# Fitting a nanobody to a GyrI-like protein

How can one binder suit a surface where greasy side chains lie among charged groups and exposed backbone? Nonpolar atoms favor burial, while polar groups need new partners when they lose their water. A site on a GyrI-like domain-containing protein from Aestuariimicrobium poses this problem.

All structures and binding outcomes here are computed by a structure prediction model, with nothing measured experimentally.

Target: MTEDVVQVRVRKVPEQQVVSLTRTVRVGQIDEHIERASQILGELAEPVAPVFVLYHGEVSEVTANPVEVCQPVRSLVGMPVRDEVVARVEPEHVEAYVTITKAETDYPEIMGAYGAVDEWVNRRRVVVSDSPREVYFADFSTARMDELVCDVAFPIEGYQGSLDTPTGQPARPHAG

Starting nanobody: EVQLVESGGGLVQAGGSLRLSCVASGITFSLEHVAWYRQPPGNERDWVATILFDLKLYADSVKGRFTVSRDNAKNTLYLQMNSLEPEDTATYYCWDQKHQIWGQGTLVTVSS

Predicted complex (target, then binder):
Amino acid sequence: MTEDVVQVRVRKVPEQQVVSLTRTVRVGQIDEHIERASQILGELAEPVAPVFVLYHGEVSEVTANPVEVCQPVRSLVGMPVRDEVVARVEPEHVEAYVTITKAETDYPEIMGAYGAVDEWVNRRRVVVSDSPREVYFADFSTARMDELVCDVAFPIEGYQGSLDTPTGQPARPHAG
Amino acid sequence: EVQLVESGGGLVQAGGSLRLSCVASGITFSLEHVAWYRQPPGNERDWVATILFDLKLYADSVKGRFTVSRDNAKNTLYLQMNSLEPEDTATYYCWDQKHQIWGQGTLVTVSS
Repeated sequence: MTEDVVQVRVRKVPEQQVVSLTRTVRVGQIDEHIERASQILGELAEPVAPVFVLYHGEVSEVTANPVEVCQPVRSLVGMPVRDEVVARVEPEHVEAYVTITKAETDYPEIMGAYGAVDEWVNRRRVVVSDSPREVYFADFSTARMDELVCDVAFPIEGYQGSLDTPTGQPARPHAG
Repeated sequence: EVQLVESGGGLVQAGGSLRLSCVASGITFSLEHVAWYRQPPGNERDWVATILFDLKLYADSVKGRFTVSRDNAKNTLYLQMNSLEPEDTATYYCWDQKHQIWGQGTLVTVSS
């Protein structure tokens, strides 16, 4: 392992039809919430891309705030109505991201990934246009601790460099 | 025309506390991606803390001692600095990433 194993990359993410489930949780409850929400949402509609997670407030040992688990799906048409589930469109965007291992998703290690992307966007003077998200592209429950499982991604504007190529294929197909 | 103005710097003994403020003059703007940096005498500007939407990030050297916060109604970014050490001596700057604007700085001197 080298000091530059954490490499910021940039990709285009197409518009996504999303079902999401939000709960107010403390930091110790996040993993259970993501796991349960992913199961509920995946049974509700056909998944087409990895689950991603949005934080709507500081979450700590003593502070609880809403955490939104989002599942991109093939279609919102014909989906069963659920009181706690939100159907919405996540807009097309460009995002800067780093890929991290299961071990690195734990607090406080995960804050290093956020820091790396933040440093990168500051250095390049690009604008972060929306909330950061954690994209879980691997089966978290069965992954090894050294296995890559998550992208920490910042939606950005003003970037004019190279992108990972989104040639009409889903970005980062999930095998999971 | 839009400027960020820091205040709250001064001389403090080691172990003491200070609260820095950063107020935008001119127009109201969102404090969605804002940061504190510091420049020790004769050194480069170092990152201290960031508010990134609903997340807070801290440099290792300040974790547990400094707290960043904001009050969007007052268009103000804060840095609460506790358990100050002589190594915290620097000019502290606020930074608004979205608008690419630096403040002019406020000097903090921590005596032993």

Numbering is sequential along each chain, without an antibody scheme. Each step swaps nanobody residues in the running best, initially the starting design. CDR1, CDR2 and CDR3 are its binding loops.

## Step 1: Ser30 to Asp, Leu57 to Ile

Problem: Ser30 in CDR1 has no stable partner, while Leu57 in CDR2 rests against target Tyr114 and Asp118. How do Asp30 and Ile57 fare?

Solution: The pair ranks far worse. Asp30 also finds no partner, and Ile57 touches target Met111 and Tyr114. Losing Asp118 may contribute to the drop.

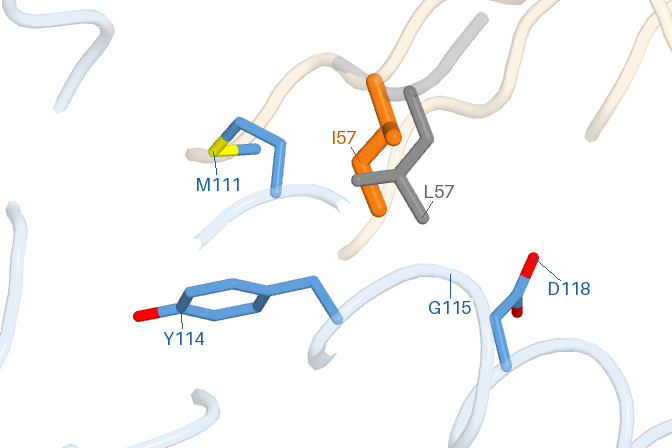
Leu57 to Ile near target Met111, Tyr114 and Asp118, with the old side chain gray, the new orange and target residues blue. These views use one predicted model apiece and draw its polar contacts as dashes; a bond that most other predictions lack is treated as absent in the text.

## Step 2: Leu57 to Phe

Problem: Leu57 spans Tyr114 and Asp118, one turn apart on a target helix. What happens with aromatic Phe?

Solution: Predicted affinity decreases. Phe57 meets target Met111 and Asp118 but leaves Tyr114, suggesting that the flat ring fits this helix less well.

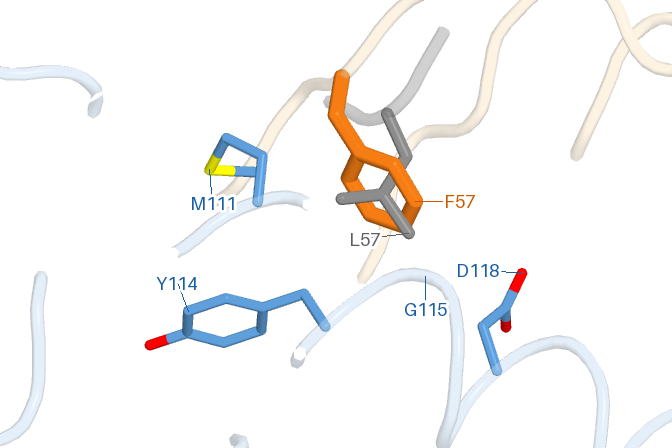
Leu57 to Phe beside target Met111, Tyr114 and Asp118.

## Step 3: Phe53 to Ile, Leu57 to Phe

Problem: Phe53 in CDR2 covers target loop residues Val128, Asp130, Ser131 and Pro132, while Leu57 touches the helix. How do Ile53 and Phe57 compare?

Solution: They score far below the running best, and the complex cannot be modelled reliably. Removing the broad ring at 53 may compound the cost of Phe57.

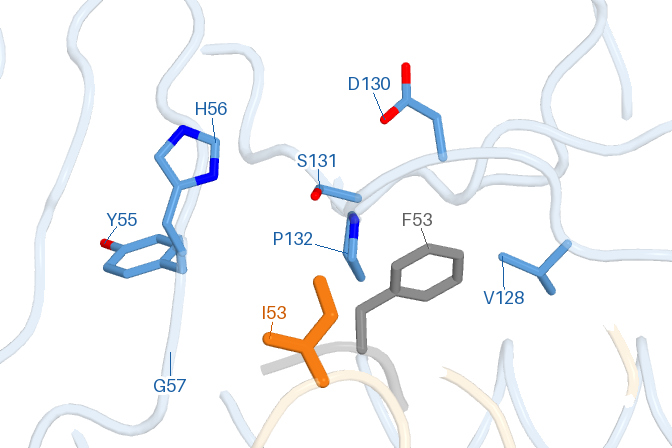
Phe53 to Ile with target Val128, Asp130, Ser131 and Pro132.

## Step 4: Asp54 to Glu

Problem: Asp54 in CDR2 lies against target His56 and Gly57. Does lengthening it to Glu matter?

Solution: Predicted affinity is about the same, so Asp stays. Glu54 additionally reaches target Tyr55, and binder Trp95 settles against target Asn122, without evident benefit.

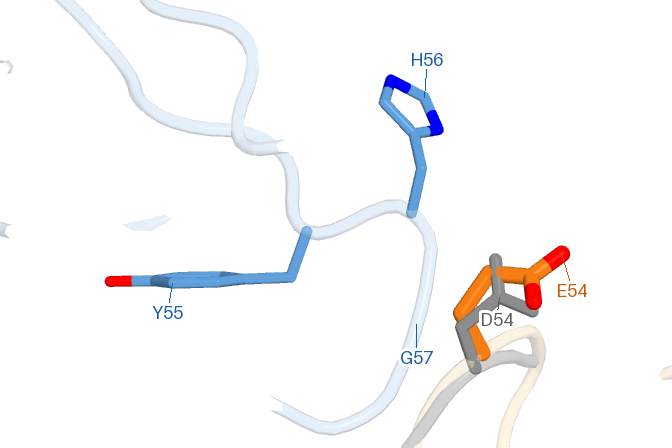
Asp54 to Glu beside target Tyr55, His56 and Gly57.

## Step 5: Leu57 to Ile

Problem: Leu57 contacts target Tyr114 and Asp118. What does its isomer Ile do alone?

Solution: It underperforms in silico. Ile57 keeps only Tyr114, although binder Leu55 gains target Tyr55. Branching nearer the backbone probably prevents Ile from spanning both helix residues.

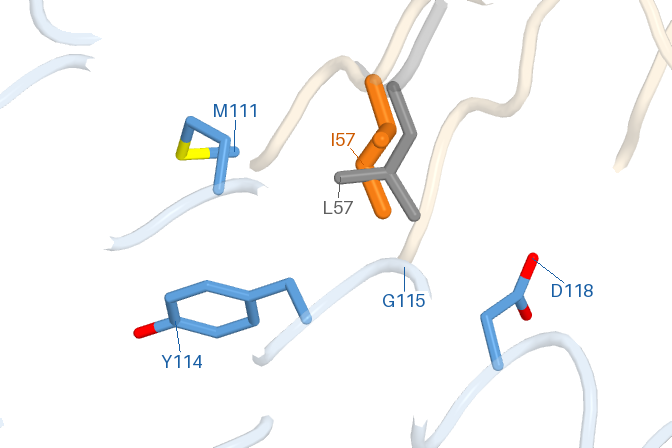
Leu57 to Ile near target Tyr114 and Asp118.

## Step 6: Leu55 to Val, Trp95 to Glu

Problem: Leu55 in CDR2 leans on target Tyr114, and Trp95 in CDR3 grazes target Asn122. What follows from Val55 and Glu95?

Solution: Predicted affinity is much lower. Val55 keeps Tyr114, but Glu95 has no lasting contact. Binder His33 loses target Val128, and binder Gln97 trades its hydrogen bond to target Val126 for one to Asn122. Replacing a large ring with a charge may unsettle CDR3.

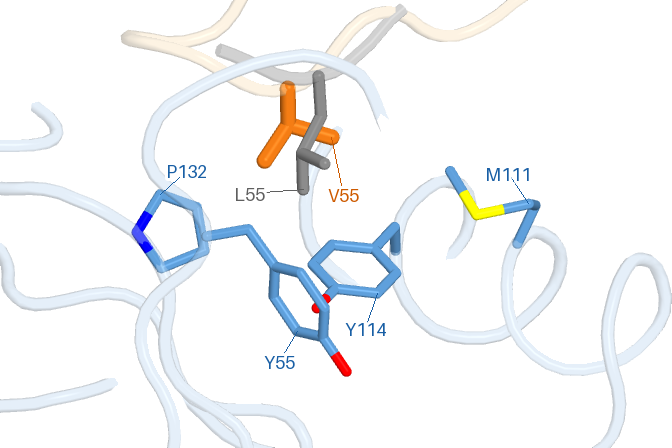
Leu55 to Val among target Tyr55, Met111, Tyr114 and Pro132.

## Step 7: Thr50 to His, Asp54 to Gln

Problem: Thr50 in CDR2 brushes target Asp118, and Asp54 meets target His56 and Gly57. Where do His50 and Gln54 rank?

Solution: They rank far worse, with no dependable binding geometry. His may crowd the helix, but there are no reliable contacts to test that idea.

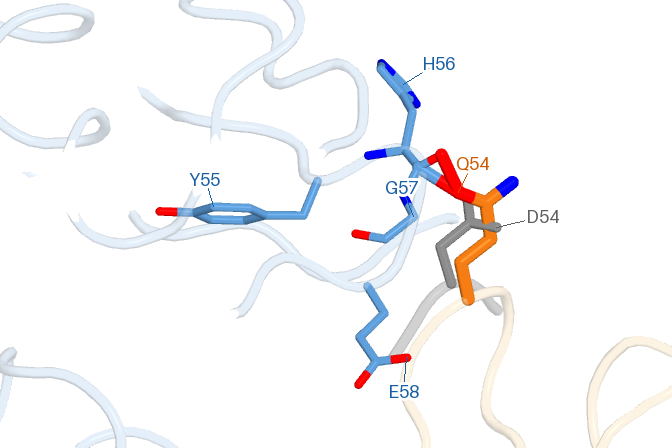
Asp54 to Gln near target Tyr55, His56, Gly57 and Glu58.

## Step 8: Asp54 to Asn, Lys98 to Arg

Problem: Asp54 sits against target His56 and Gly57, and Lys98 in CDR3 against target Val127. What do Asn54 and Arg98 change?

Solution: Predicted affinity increases, and both swaps enter the running best. Asn54 keeps those neighbors and hydrogen-bonds to the backbone of target Tyr55, while Arg98 only skims target Val127, Val128 and Ser129. Unlike a carboxylate, an amide can donate a hydrogen bond, which may explain the gain, though neither swap is tested alone.

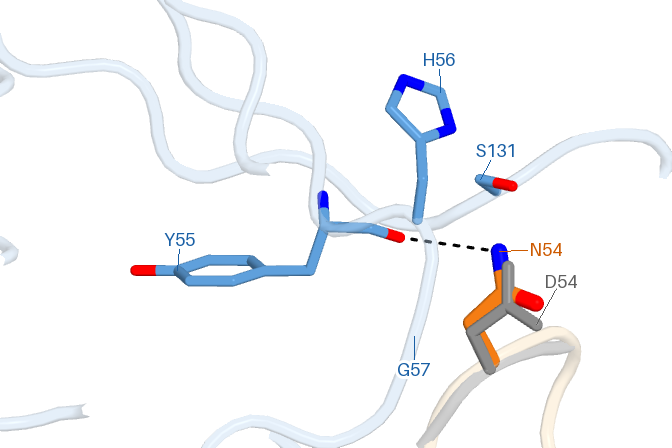
Asp54 to Asn with target Tyr55, His56 and Gly57.

## Step 9: Leu52 to Arg, Phe53 to Ile

Problem: Leu52 in CDR2 touches target Pro132 and Phe154, while Phe53 covers the target loop around Ser131. What is the effect of Arg52 with Ile53?

Solution: The variant underperforms badly in silico, and its placement is uncertain. Putting a charge on a nonpolar patch and removing a ring are both plausible causes.

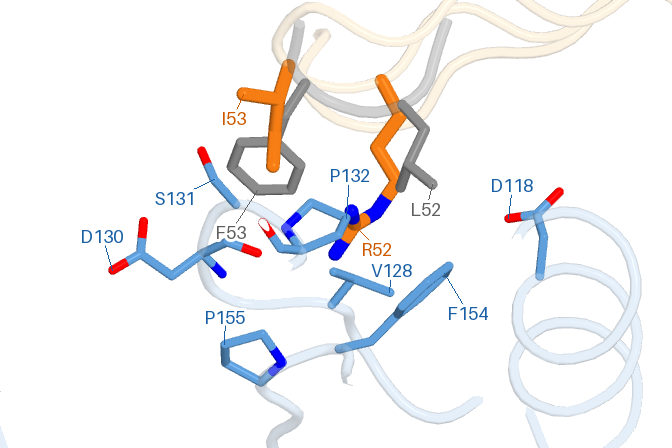
Leu52 to Arg and Phe53 to Ile, overlaid on the earlier pose, near target Val128, Pro132 and Phe154.

## Step 10: Asn54 to Leu, Gln100 to Glu

Problem: Asn54 bonds to target Tyr55, and Gln100 in CDR3 lies along target Arg125. How do Leu54 and Glu100 perform?

Solution: Predicted affinity decreases sharply. Leu54 retains target His56 and Gly57 but loses the hydrogen bond, a likely cost. Glu100 touches Arg125 without forming a salt bridge, and target Val128 exchanges binder His33 for Leu52.

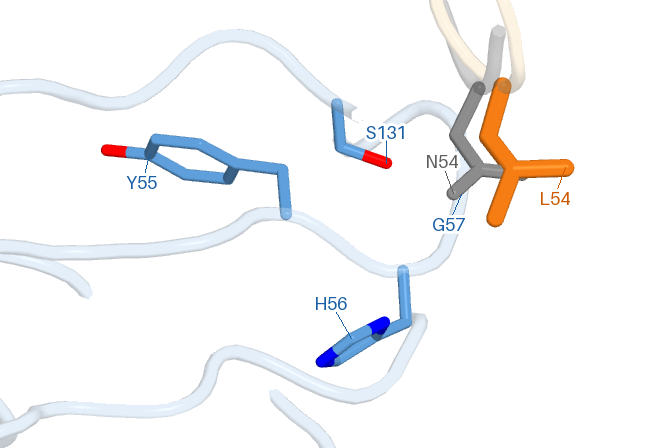
Asn54 to Leu beside target Tyr55, His56 and Gly57.

## Step 11: Leu55 to Trp, Gln97 to Tyr

Problem: Leu55 contacts target Tyr114, and Gln97 in CDR3 hydrogen-bonds to the backbone of target Val126. What comes of Trp55 and Tyr97?

Solution: The design scores far below the running best and has no trustworthy pose. Either ring may be too bulky.

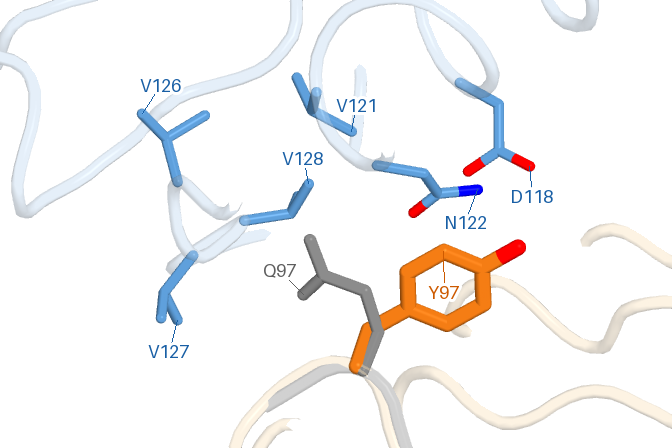
Gln97 to Tyr, overlaid on the earlier pose, near target Asn122, Val126 and Val128.

## Step 12: Lys56 to Leu, Leu57 to Phe

Problem: Lys56 in CDR2 lightly touches target Glu58 and Met111, while Leu57 spans target Tyr114 and Asp118. How does Leu56 combine with Phe57?

Solution: The combination ranks worse. Leu56 remains peripheral, and Phe57 meets Met111 and Tyr114 but misses Asp118. Again, Phe seems unable to hold both of Leu57's partners.

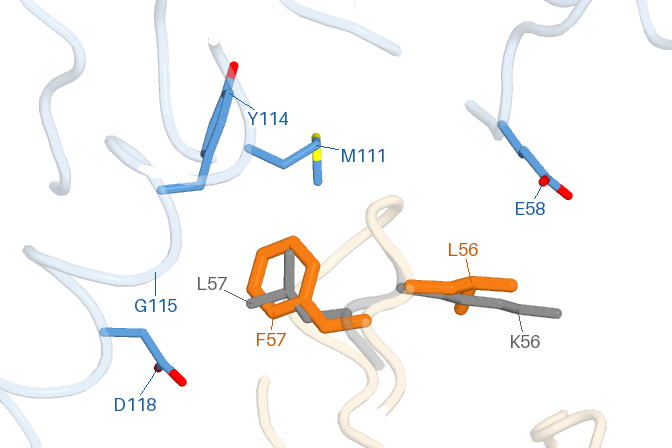
Lys56 to Leu and Leu57 to Phe near target Glu58, Met111, Tyr114 and Asp118.

## Step 13: Leu52 to Val

Problem: Leu52 rests on target Pro132 and Phe154. What does shortening it to Val do?

Solution: The variant outperforms the running best in silico and replaces it. Val52 touches target Val128 and Phe154. A compact nonpolar group may fit more comfortably, though the contacts alone do not explain the gain.

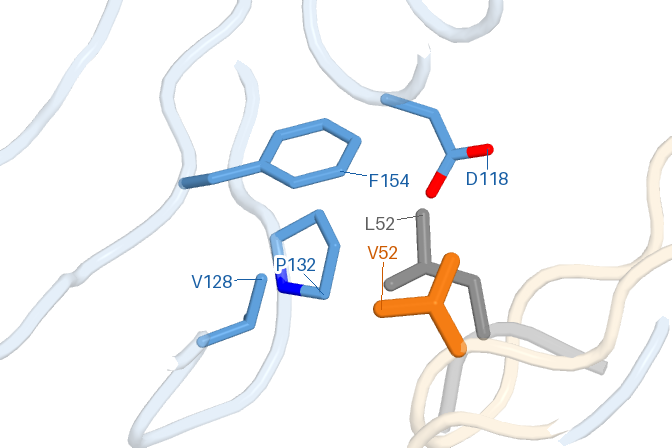
Leu52 to Val among target Val128, Pro132 and Phe154.

## Step 14: Asn54 to Tyr, Leu57 to His

Problem: Asn54 bonds to target Tyr55, and Leu57 now covers target Tyr114, Gly115 and Asp118. How do Tyr54 and His57 compare?

Solution: Predicted affinity is far lower. Tyr54 keeps target His56 and Gly57 without the backbone bond. His57 hydrogen-bonds to Asp118 but leaves Tyr114 and Gly115. The new bond apparently cannot offset these losses.

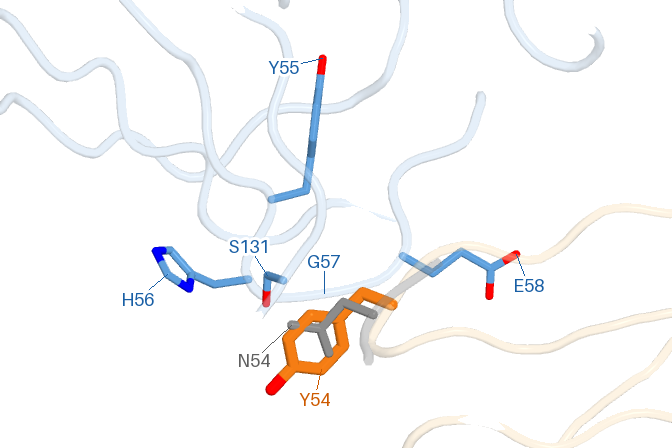
Asn54 to Tyr near target Tyr55, His56 and Gly57.

## Step 15: Leu57 to Val, Trp95 to Thr

Problem: Leu57 lies across target Tyr114, Gly115 and Asp118, and Trp95 against target Asn122. What happens with the smaller Val57 and Thr95?

Solution: They score below the running best. Val57 keeps only Tyr114, and Thr95 has no regular partner. Binder Val52 loses target Val128, and binder Gln97 loses its bond to target Val126. These losses probably outweigh Gln97's new contact with Asn122 and a hydrogen bond from binder Thr50 to Asp118.

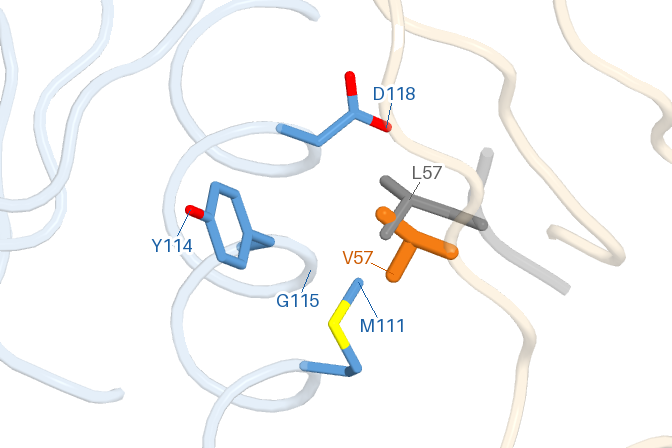
Leu57 to Val beside target Tyr114, Gly115 and Asp118.

## Step 16: Leu55 to Val, Gln97 to Asn

Problem: Leu55 touches target Tyr114, and Gln97 bonds to target Val126. What results from trimming them to Val55 and Asn97?

Solution: The pair ranks better and joins the running best. Val55 keeps Tyr114, while Asn97 hydrogen-bonds to the target backbone at both Val126 and Val128. Binder Thr50 bonds to target Asp118, although binder Val52 and Arg98 lose packing against target Val128 and Val127, respectively. The shorter amide may match this backbone more closely, but either swap could be responsible.

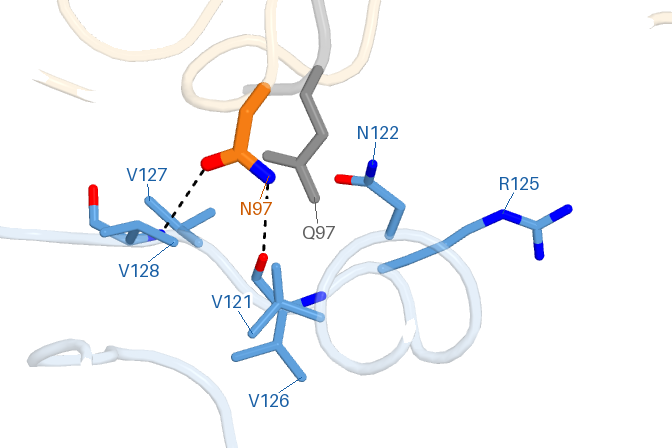
Gln97 to Asn beside target Val126, Val127 and Val128.

## The final design

The overall best carries Leu52 to Val, Asp54 to Asn, Leu55 to Val, Gln97 to Asn and Lys98 to Arg. It ranks far better than the start, and its interface is confidently predicted.

Final nanobody: EVQLVESGGGLVQAGGSLRLSCVASGITFSLEHVAWYRQPPGNERDWVATIVFNVKLYADSVKGRFTVSRDNAKNTLYLQMNSLEPEDTATYYCWDNRHQIWGQGTLVTVSS

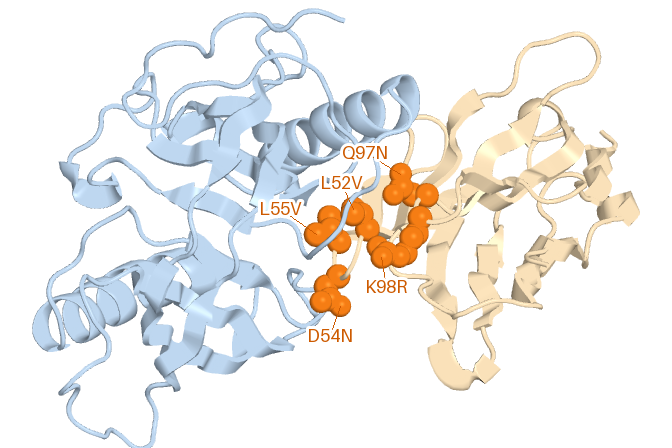
The final complex, with the target pale blue, the binder pale orange and changed side chains as orange spheres.

## What this target wants

The predictions favor a nonpolar center in CDR2: compact Val52 against target Pro132 and Phe154, aromatic Phe53 across the target loop from Val128 to Pro132, and Val55 on target Tyr114. Leu57 is the only residue tried at its position that spans target Tyr114 and Asp118.

Around this center, they favor short amides that bond to target backbone, Asn54 at Tyr55 and Asn97 at Val126 and Val128, although each arrives with a second swap. Binder His33 and Thr50 hydrogen-bond to target Asp118, binder Lys56 forms a salt bridge with target Glu58, and binder Gln100 rests on target Arg125.

The predictions argue most directly against replacing Leu57. Paired swaps also suggest avoiding charge at 52, bulky rings at 50, 55 or 97, Leu or Tyr at 54, and the loss of Phe53 or Trp95.